Mutating a helical minibinder against a DUF452 family protein

The target is a DUF452 family protein from the Pasteurellaceae, or possibly one domain of it.

Target sequence: MKYIWHRRQQPDLLVYFAGWGTPPSVIAHLGLPDGYDVLICYDYRDVALAFDFAPYRNIRVVAWSLGVWVAERVLGGHSLLSATAINGTANPCNAQYGIPPAIFTATLAGLTPHSRQKFERRMCGKGLSDYQQRQDQRRFDELHAELTALFHAICNDTRTDLLAWTHAVIGTQDKIFPAQNQHAYWANRCAVRTLEGEHYLLPAFSRWDELWT

Starting binder, 65 residues: SEDRPLTEDERRELFADMLQEYLKKVPVSQQRLAKIIEASEKIIKIPNLTAADLRAMFKKIMGLN

Modelled complex:
């Protein structure tokens, strides 16, 4: 995967895993607590992360959408202060616990520049104008390759419970990961916070630490 | 009509529409879904297919005769 590393030589690290095909700038408004550097992970055409975490004392994770599955693979076995899933599960292609397989596979099989715009409307709802103001410099063929690679990685890796999630944030009007499926997945796993909102939920927060407190 | 060659985008849209309708009715394993997507990418890249050609190839992939 690609990453953006905001280095201020702080002792702790916040790692953010983006949703598929989303601009890294969707989190740019979030205030950062003192003592944290930020690592923004995106572009999952390769789900491996070549990053040395050893310099950091403490690690917190925030993941959105399909980034939840990626974070669980990449950081499984790490000691984390917190891990927050936003509108996503670690079983992302599943009728009960994730994106319904009919929707997931139809989205991938029918992905064109035009249908990408339709997907963005469904993801954002009322937040579409805010989302469209974010910069996105990735080409369409890269986004198609990213979802293809994620789908096959998800289908070929059936391991469960690799990461101890501490918090789940669920949008009630999420049309990508149905809120019922997210509730079913996160029940008895961690603290759950439910908000009125769509799949694109990042604008509901002003600070990173809202996501783990 | 269905006698004209489809563009690549049209082939993707038609395949996706057929797949979504099929999966609403028939549960399919993740392993089978991966094979279907793999087959779809090969078929979608075949130039000059008509809608009728694509429907026939879809039925073959799903094991429908």
């Amino acid at each position: 995967m690609k990453y953006i590393w905001h280095r201020r030589q702080q002792p702790d690290l916040l790692v953010y895993f983006a949703g598929w095909g989303t601009p890294p700038s969707v989190i740019a408004h979030l205030g950062l607590p003192d003592g944290y550097d930020v690592l923004i992970c995106y572009d999952y055409r390769d789900v491996a992360l070549a990053f040395d975490f050893a310099p950091y004392r403490n690690i917190r994770v925030v993941a959105w959408s399909l980034g939840v599955w990626v974070a669980e693979r990449v950081l499984g076995g790490h000691s984390l202060l917190s891990a927050t899933a936003i509108n996503g599960t670690a079983n992302p292609c599943n009728a009960q616990y994730g994106i319904p397989p009919a929707i997931f596979t139809a989205t991938l099989a029918g992905l064109t520049p035009h249908s990408r715009q339709k997907f963005e409307r469904r993801m954002c709802g009322k937040g579409l104008s805010d989302y469209q103001q974010r910069q996105d410099q990735r080409r369409f063929d890269e986004l198609h390759a990213e979802l293809t690679a994620l789908f096959h990685a998800i289908c070929n890796d059936t391991r469960t419970d690799l990461l101890a999630w501490t918090h789940a944030v669920i949008g009630t009007q999420d049309k990508i990961f149905p809120a019922q499926n997210q509730h079913a997945y996160w029940a008895n796993r961690c603290a759950v916070r439910t908000l009125e909102g769509e799949h694109y939920l990042l604008p509901a927060f002003s600070r990173w630490d809202e996501l783990w407190t | 009509s269905e006698d004209r060659p489809l563009t690549e985008d049209e082939r993707r849209e038609l395949f996706a529409d057929m797949l979504q309708e099929y999966l609403k009715k028939v549960p399919v394993s993740q392993q089978r879904l991966a094979k279907i997507i793999e087959a779809s990418e090969k078929i979608i890249k075949i130039p000059n297919l008509t809608a009728a050609d694509l429907r026939a190839m879809f039925k073959k992939i799903m094991g429908l005769n």

The site is mostly helical. Target residues P101 to S115 form one side, rich in small side chains, while H144, F151, H152 and C155 form the other, with C93 in a nearby loop. The binder meets them with its first two helices. All structures and outcomes here are model predictions, and experiments might show something different. Each design is compared with the template, the best design so far.

The first design changes L to N at position 19 and E to S at position 38. L19, in helix 1, rests on target T105, and E38, in helix 2, grazes target H152. The variant is predicted to bind far less strongly than the template. It cannot be placed reliably on the target. A polar amide may suit the leucine's surroundings poorly, but the two effects cannot be separated.

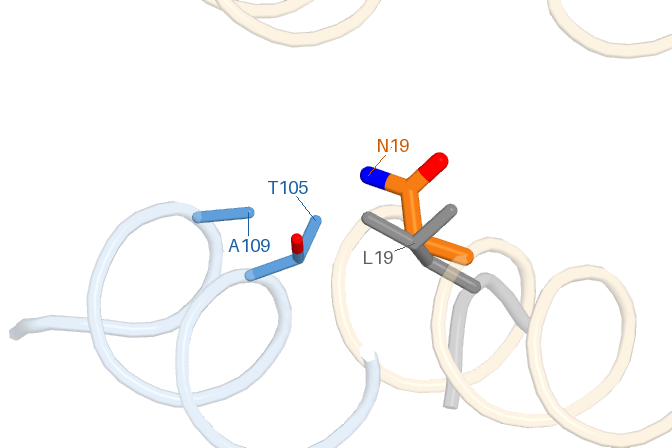
L to N at position 19, with the old side chain gray, the new one orange, and target T105 and A109 blue. In every panel, a dashed line is a polar contact in that particular model; the description keeps to bonds found in a majority of the models.

Next comes A to G at position 34, where the helix 2 alanine sits against target C155. Against the template, this is predicted to make a poorer binder. G34 only skims target F151, H152 and C155, so losing the methyl group probably loosens the fit, and glycine may also weaken the helix.

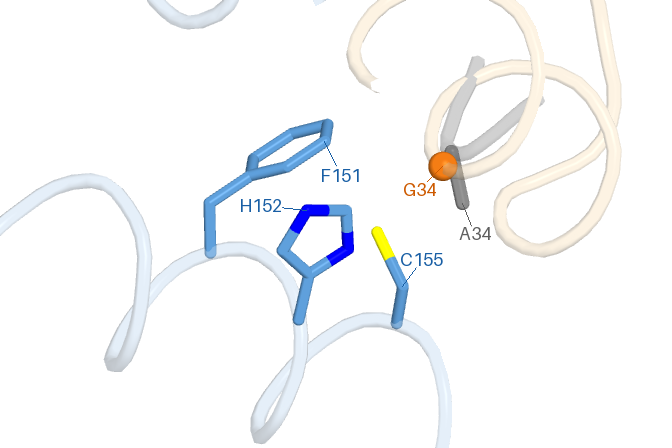
A to G at position 34, beside target F151, H152 and C155.

R to M at position 12 is paired with Q to N at position 30. R12 lies against target G110, T112 and H144, hydrogen bonding to the histidine, while Q30 bonds to the backbone of target C93 and touches C155. The computed effect on binding is a large reduction. M12 contacts target G110, L111 and T112, and N30 keeps C155, but both hydrogen bonds are gone, which plausibly contributes to the loss.

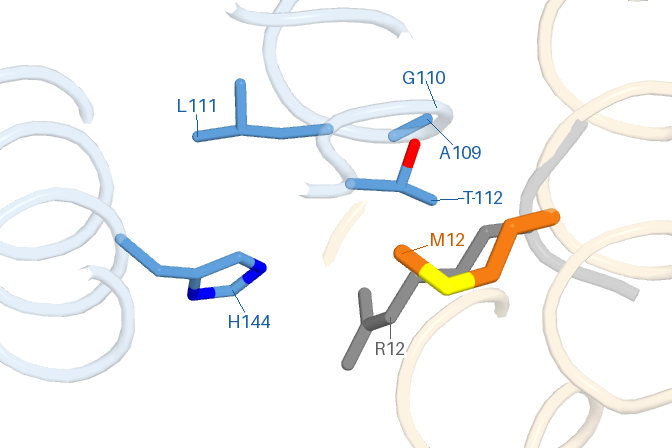
R to M at position 12, with target G110, L111, T112 and H144.

In helix 2, I to E at position 37 comes with S to L at position 40. I37 nestles among target T105, L108 and F151, and S40 just reaches target A109. With these in place, predicted binding falls sharply. No dependable bound arrangement emerges. Burying a carboxylate in that largely nonpolar patch is a likely cause, though the bulkier leucine may contribute.

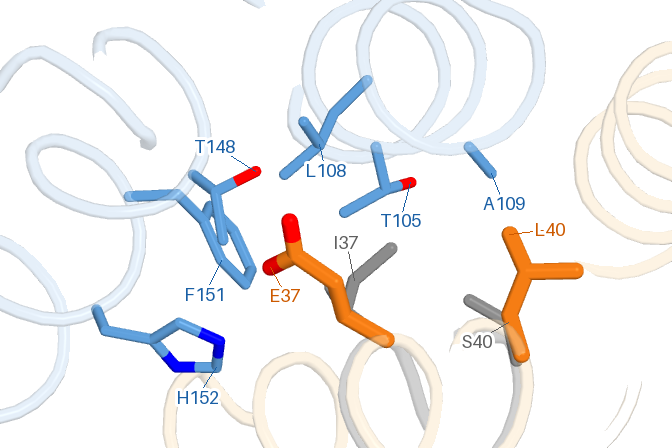
I to E at position 37 and S to L at position 40, overlaid on the template's pose near target T105, L108, A109 and F151.

E to Y at position 38 replaces the glutamate that grazes target H152. The variant is expected to bind about as strongly as the template, which stays. The tyrosine finds no lasting partner on the target, suggesting that the light glutamate contact adds little here.

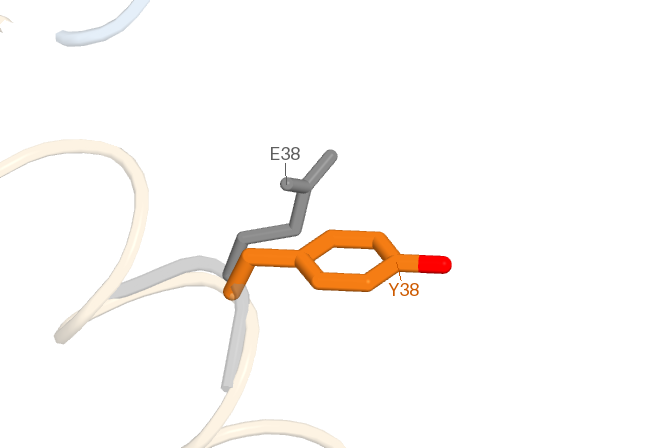
E to Y at position 38, with no target residue close enough to draw.

M to E at position 57 alters a helix 3 residue that has no persistent contact with the target. This is predicted to make a better binder, and it becomes the template. E57 makes no such contact either, so the interface does not explain the gain. An effect on the binder's overall charge or its own fold is possible.

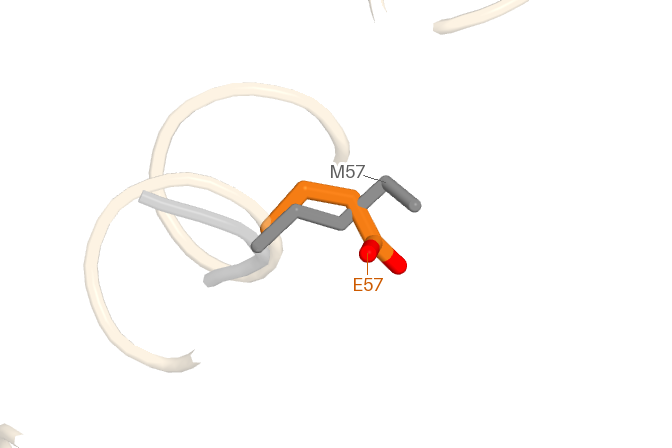
M to E at position 57, with no target residue in drawing range.

In helix 1, L to I at position 23 accompanies K to W at position 24. L23 leans on target A102, which K24 only brushes. The modelled effect on binding is a large reduction. The binder's placement becomes uncertain. Either the beta-branched isoleucine or the large indole could disturb the close approach of this helix.

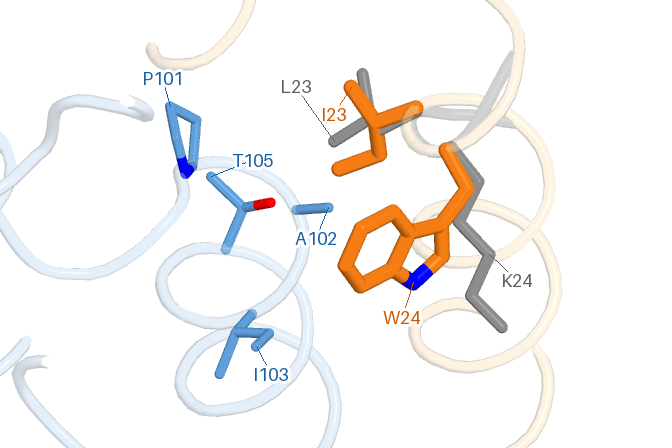
L to I at position 23 and K to W at position 24, overlaid on the template's pose near target P101, A102, I103 and T105.

Another design combines F to A at position 15 with L to Y at position 33. F15 lightly touches target A109, and L33 rests on target T105. With both in place, predicted binding stays about level, and the template is kept. A15 has no stable target contact, while Y33 meets target P101 and F151. Elsewhere, R12 gains a hydrogen bond to the target backbone at A109, Q30 switches its bond from target C93 to I154, and L23 reaches target T105. A16 and L19 lose their packing against target A109 and T105, respectively. The gains and losses appear to cancel.

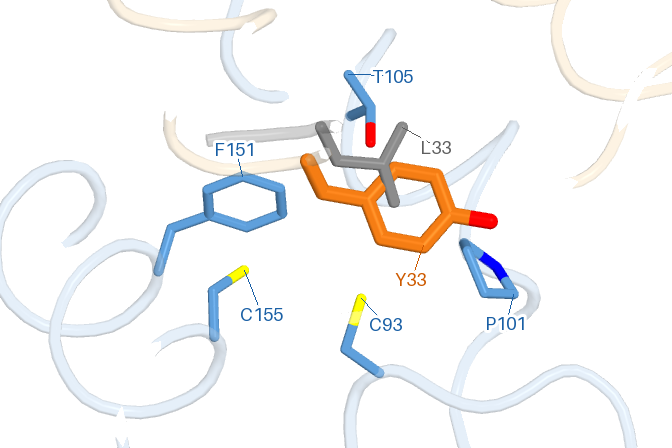
L to Y at position 33, among target C93, P101, T105, F151 and C155.

K to E at position 24 reverses the charge of the residue brushing target A102. The variant is predicted to bind more strongly and becomes the template, carrying E57 with it. E24 itself still only brushes A102, but L23 now also presses on target T105, and I37 on target A109. The benefit may be indirect, through closer seating of these hydrophobic side chains.

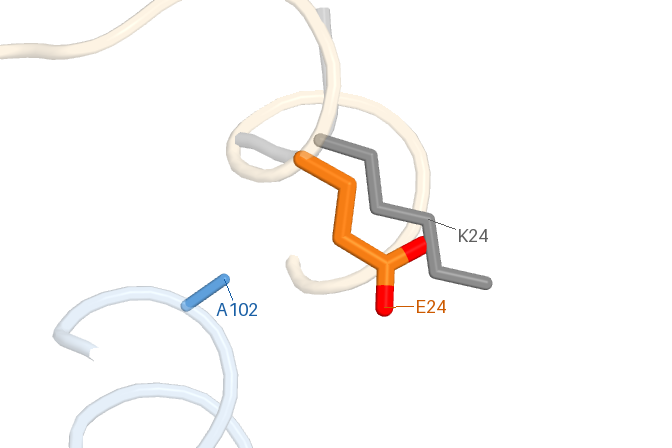
K to E at position 24, beside target A102.

E to R at position 41 reverses a charge in helix 2, where the glutamate has no regular target partner. Against the template, this is predicted to make a far poorer binder. R41 just reaches target T148 and H152, contacts too light to explain the loss. A long, positive side chain may be unwelcome here, or the glutamate may support the binder's own structure.

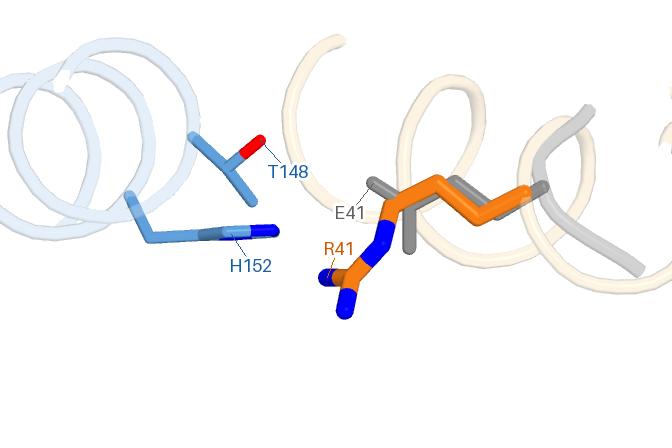
E to R at position 41, near target T148 and H152.

Next, A to G at position 16 is combined with Q to N at position 30. A16 sits against target A106 and A109, while Q30 bonds to the target C93 backbone and touches C155. The computed effect on binding is an improvement, and both mutations enter the template. G16 only skims target A106, A109 and G110, N30 preserves both of the glutamine's interactions, and binder E13 now contacts target T112 and hydrogen bonds to H114. Removing the methyl may let helix 1 settle differently, although neither mutation is tested alone. Since N30 is tolerated here, its earlier poor showing more likely reflects the accompanying loss of R12.

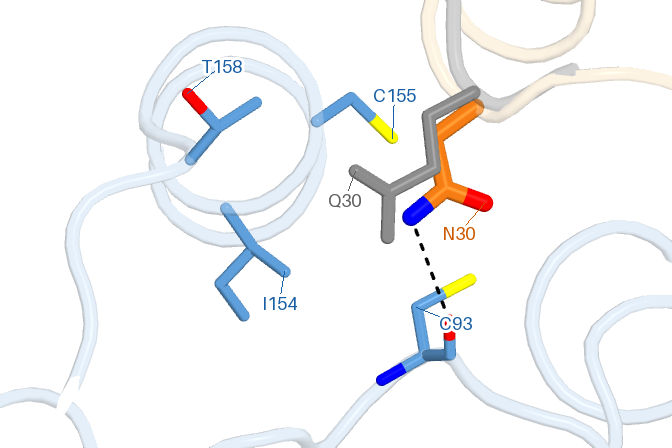
Q to N at position 30, with target C93, I154, C155 and T158.

Q to K at position 20 comes with A to I at position 34. Q20 rests on target A106, and A34 now makes only glancing contact with target F151, H152 and C155. With these in place, modelled binding stays about level, and neither is kept. K20 spans target I103 and A106, and I34 fits against C155. Binder Q31 gains a hydrogen bond to target N156 as N30 loses its bond to C93, apparently an even trade.

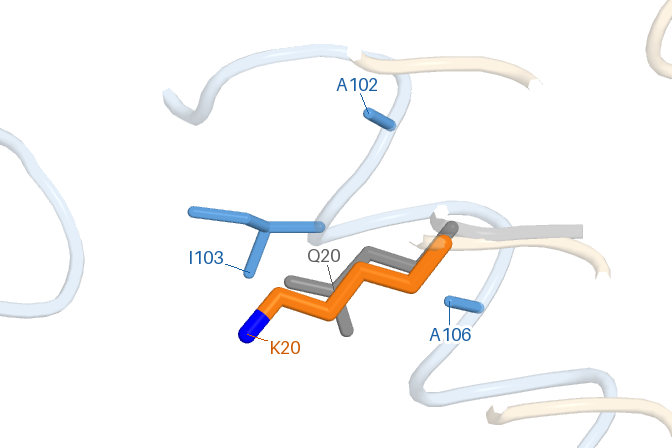
Q to K at position 20, beside target A102, I103 and A106.

D to E at position 17 is paired with I to V at position 44. D17 has no sustained target contact, and I44 grazes target A109. The variant is expected to bind about as strongly as the template, which stays. Neither new residue engages the target consistently, so these conservative changes probably fall outside the working interface.

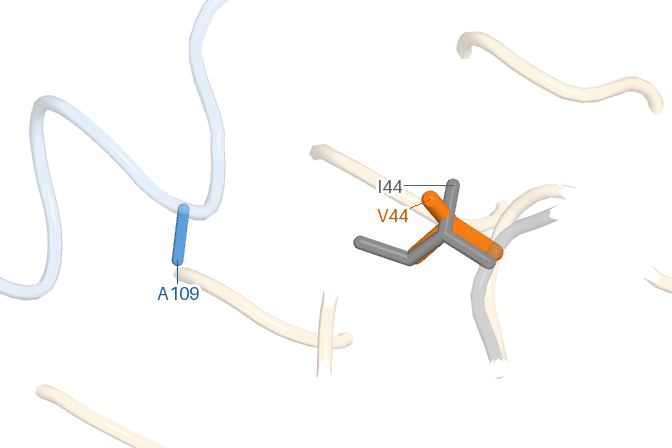
I to V at position 44, near target A109.

R to A at position 4 shortens a residue in the binder's opening loop that has no settled contact with the target. This is predicted to leave the binder essentially unchanged, and it is not retained. A4 is equally unengaged, suggesting that the arginine is dispensable.

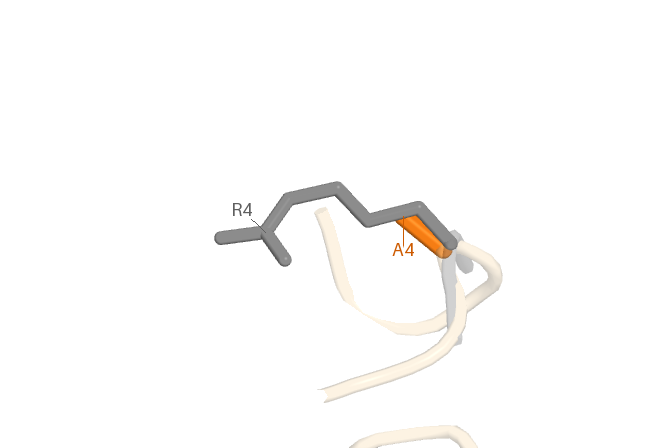
R to A at position 4, with no target residue near enough to show.

D to F at position 9 replaces an aspartate early in helix 1 that lies against target T112. The predicted effect on binding is a reduction. F9 keeps T112 and adds target P113, so extra contact is not sufficient. The ring may remain too exposed, and the helix loses an acidic residue of the kind that often stabilizes a first turn.

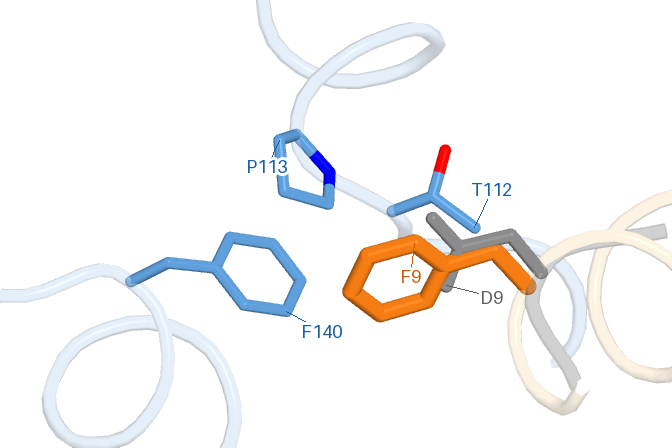
D to F at position 9, with target T112, P113 and F140.

F to I at position 15 is tried with L to R at position 23. F15 brushes target A109, and L23 covers target A102 and T105. With these in place, computed binding falls steeply. I15 keeps its light contact, while R23 holds A102 but exchanges T105 for target I103. Binder L33 picks up target P101, and E38 loses the packing it has by now acquired against target H152. A charge in place of the interfacial leucine is the likelier cause, though it is not isolated.

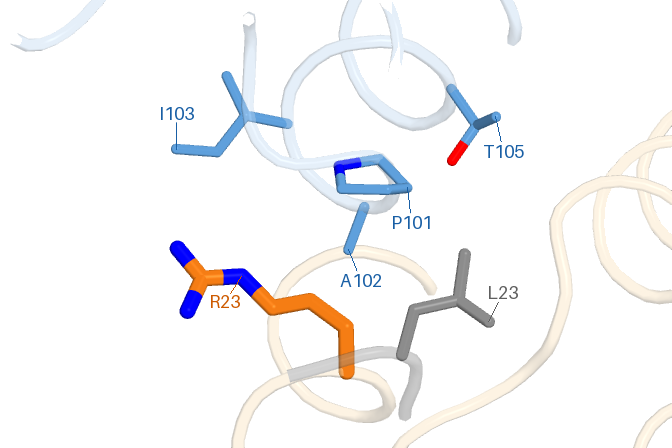
L to R at position 23, beside target P101, A102, I103 and T105.

R to A at position 4 returns alongside N to G at position 48, both in binder loops without lasting target contacts. The variant is predicted to bind about as strongly as the template, which is kept. Neither replacement picks up a contact, so both side chains seem to matter little for recognition.

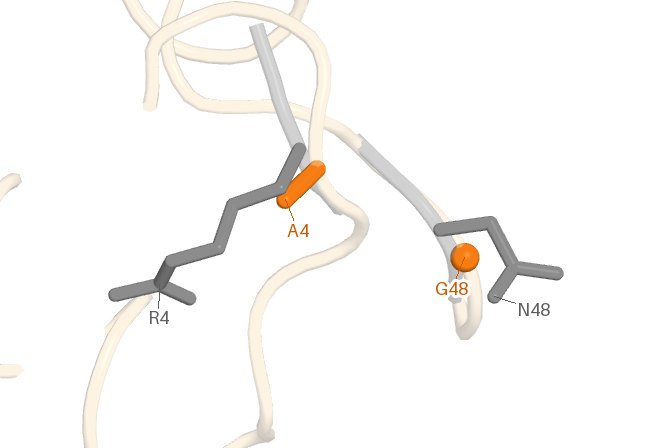
R to A at position 4 and N to G at position 48, with no target residue close enough to draw.

A to I at position 34 is now paired with L to I at position 64. A34 skims target F151, H152 and C155, while L64, in the binder's tail, has no regular target partner. Against the template, the pair is predicted to leave binding much the same, and it is not adopted. I64 remains unengaged. I34 again meets target C155, and the bond from Q31 to target N156 again replaces that from N30 to C93. Seeing this exchange twice points to I34 as its source.

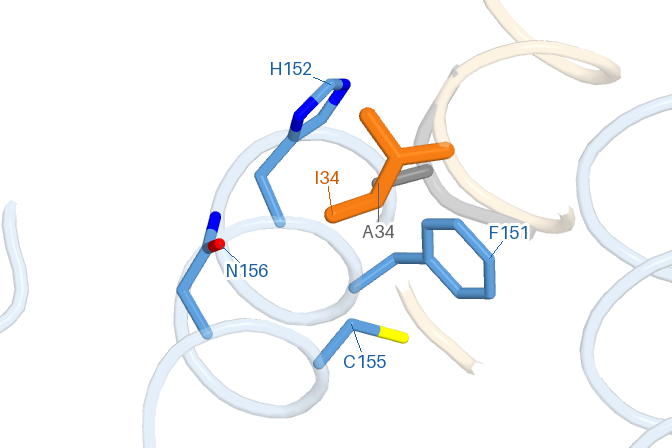
A to I at position 34, with target F151, H152, C155 and N156.

The best design overall carries A to G at position 16, K to E at position 24, Q to N at position 30 and M to E at position 57. It is predicted to bind far better than the starting binder, and its interface is modelled with confidence.

Final sequence: SEDRPLTEDERRELFGDMLQEYLEKVPVSNQRLAKIIEASEKIIKIPNLTAADLRAEFKKIMGLN

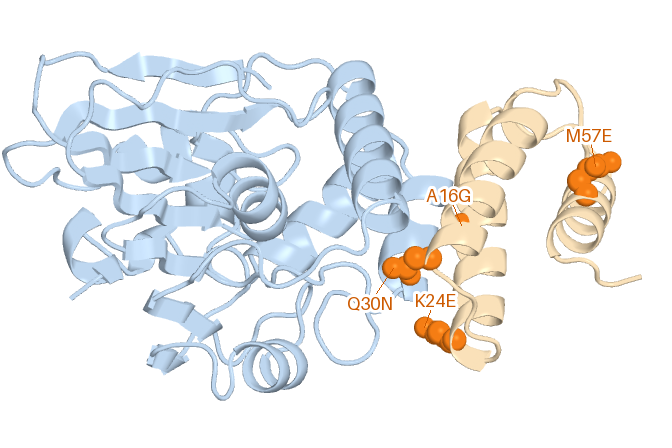
The final complex, with the target pale blue, the binder pale orange, and the side chains that differ from the start as orange spheres.

For this target, the predictions favor a hydrophobic center with hydrogen bonds at either end. Binder L19, L23, L33 and I37 gather around target T105, with L23 extending to A102, L33 to F151, and I37 to L108, A109, F151 and H152. At one end, binder R12 bonds to target H144 and E13 to T112 and H114, with aspartate preferred over phenylalanine at position 9. At the other, the amides of binder N30 and Q31 bond to the target backbone at C93 and C155. Glycine at position 16 is favored together with N30, as is glutamate at positions 24 and 57, despite little or no direct contact.

The predictions argue against arginine at position 41 and glycine at position 34, where alanine or isoleucine serves. They also suggest keeping R12, L19, L23 and I37, although each was replaced only alongside another mutation. Tyrosine appears tolerated at position 38, and at position 33 when paired with A15, while the loop substitutions at positions 4, 48 and 64 make little difference to predicted binding.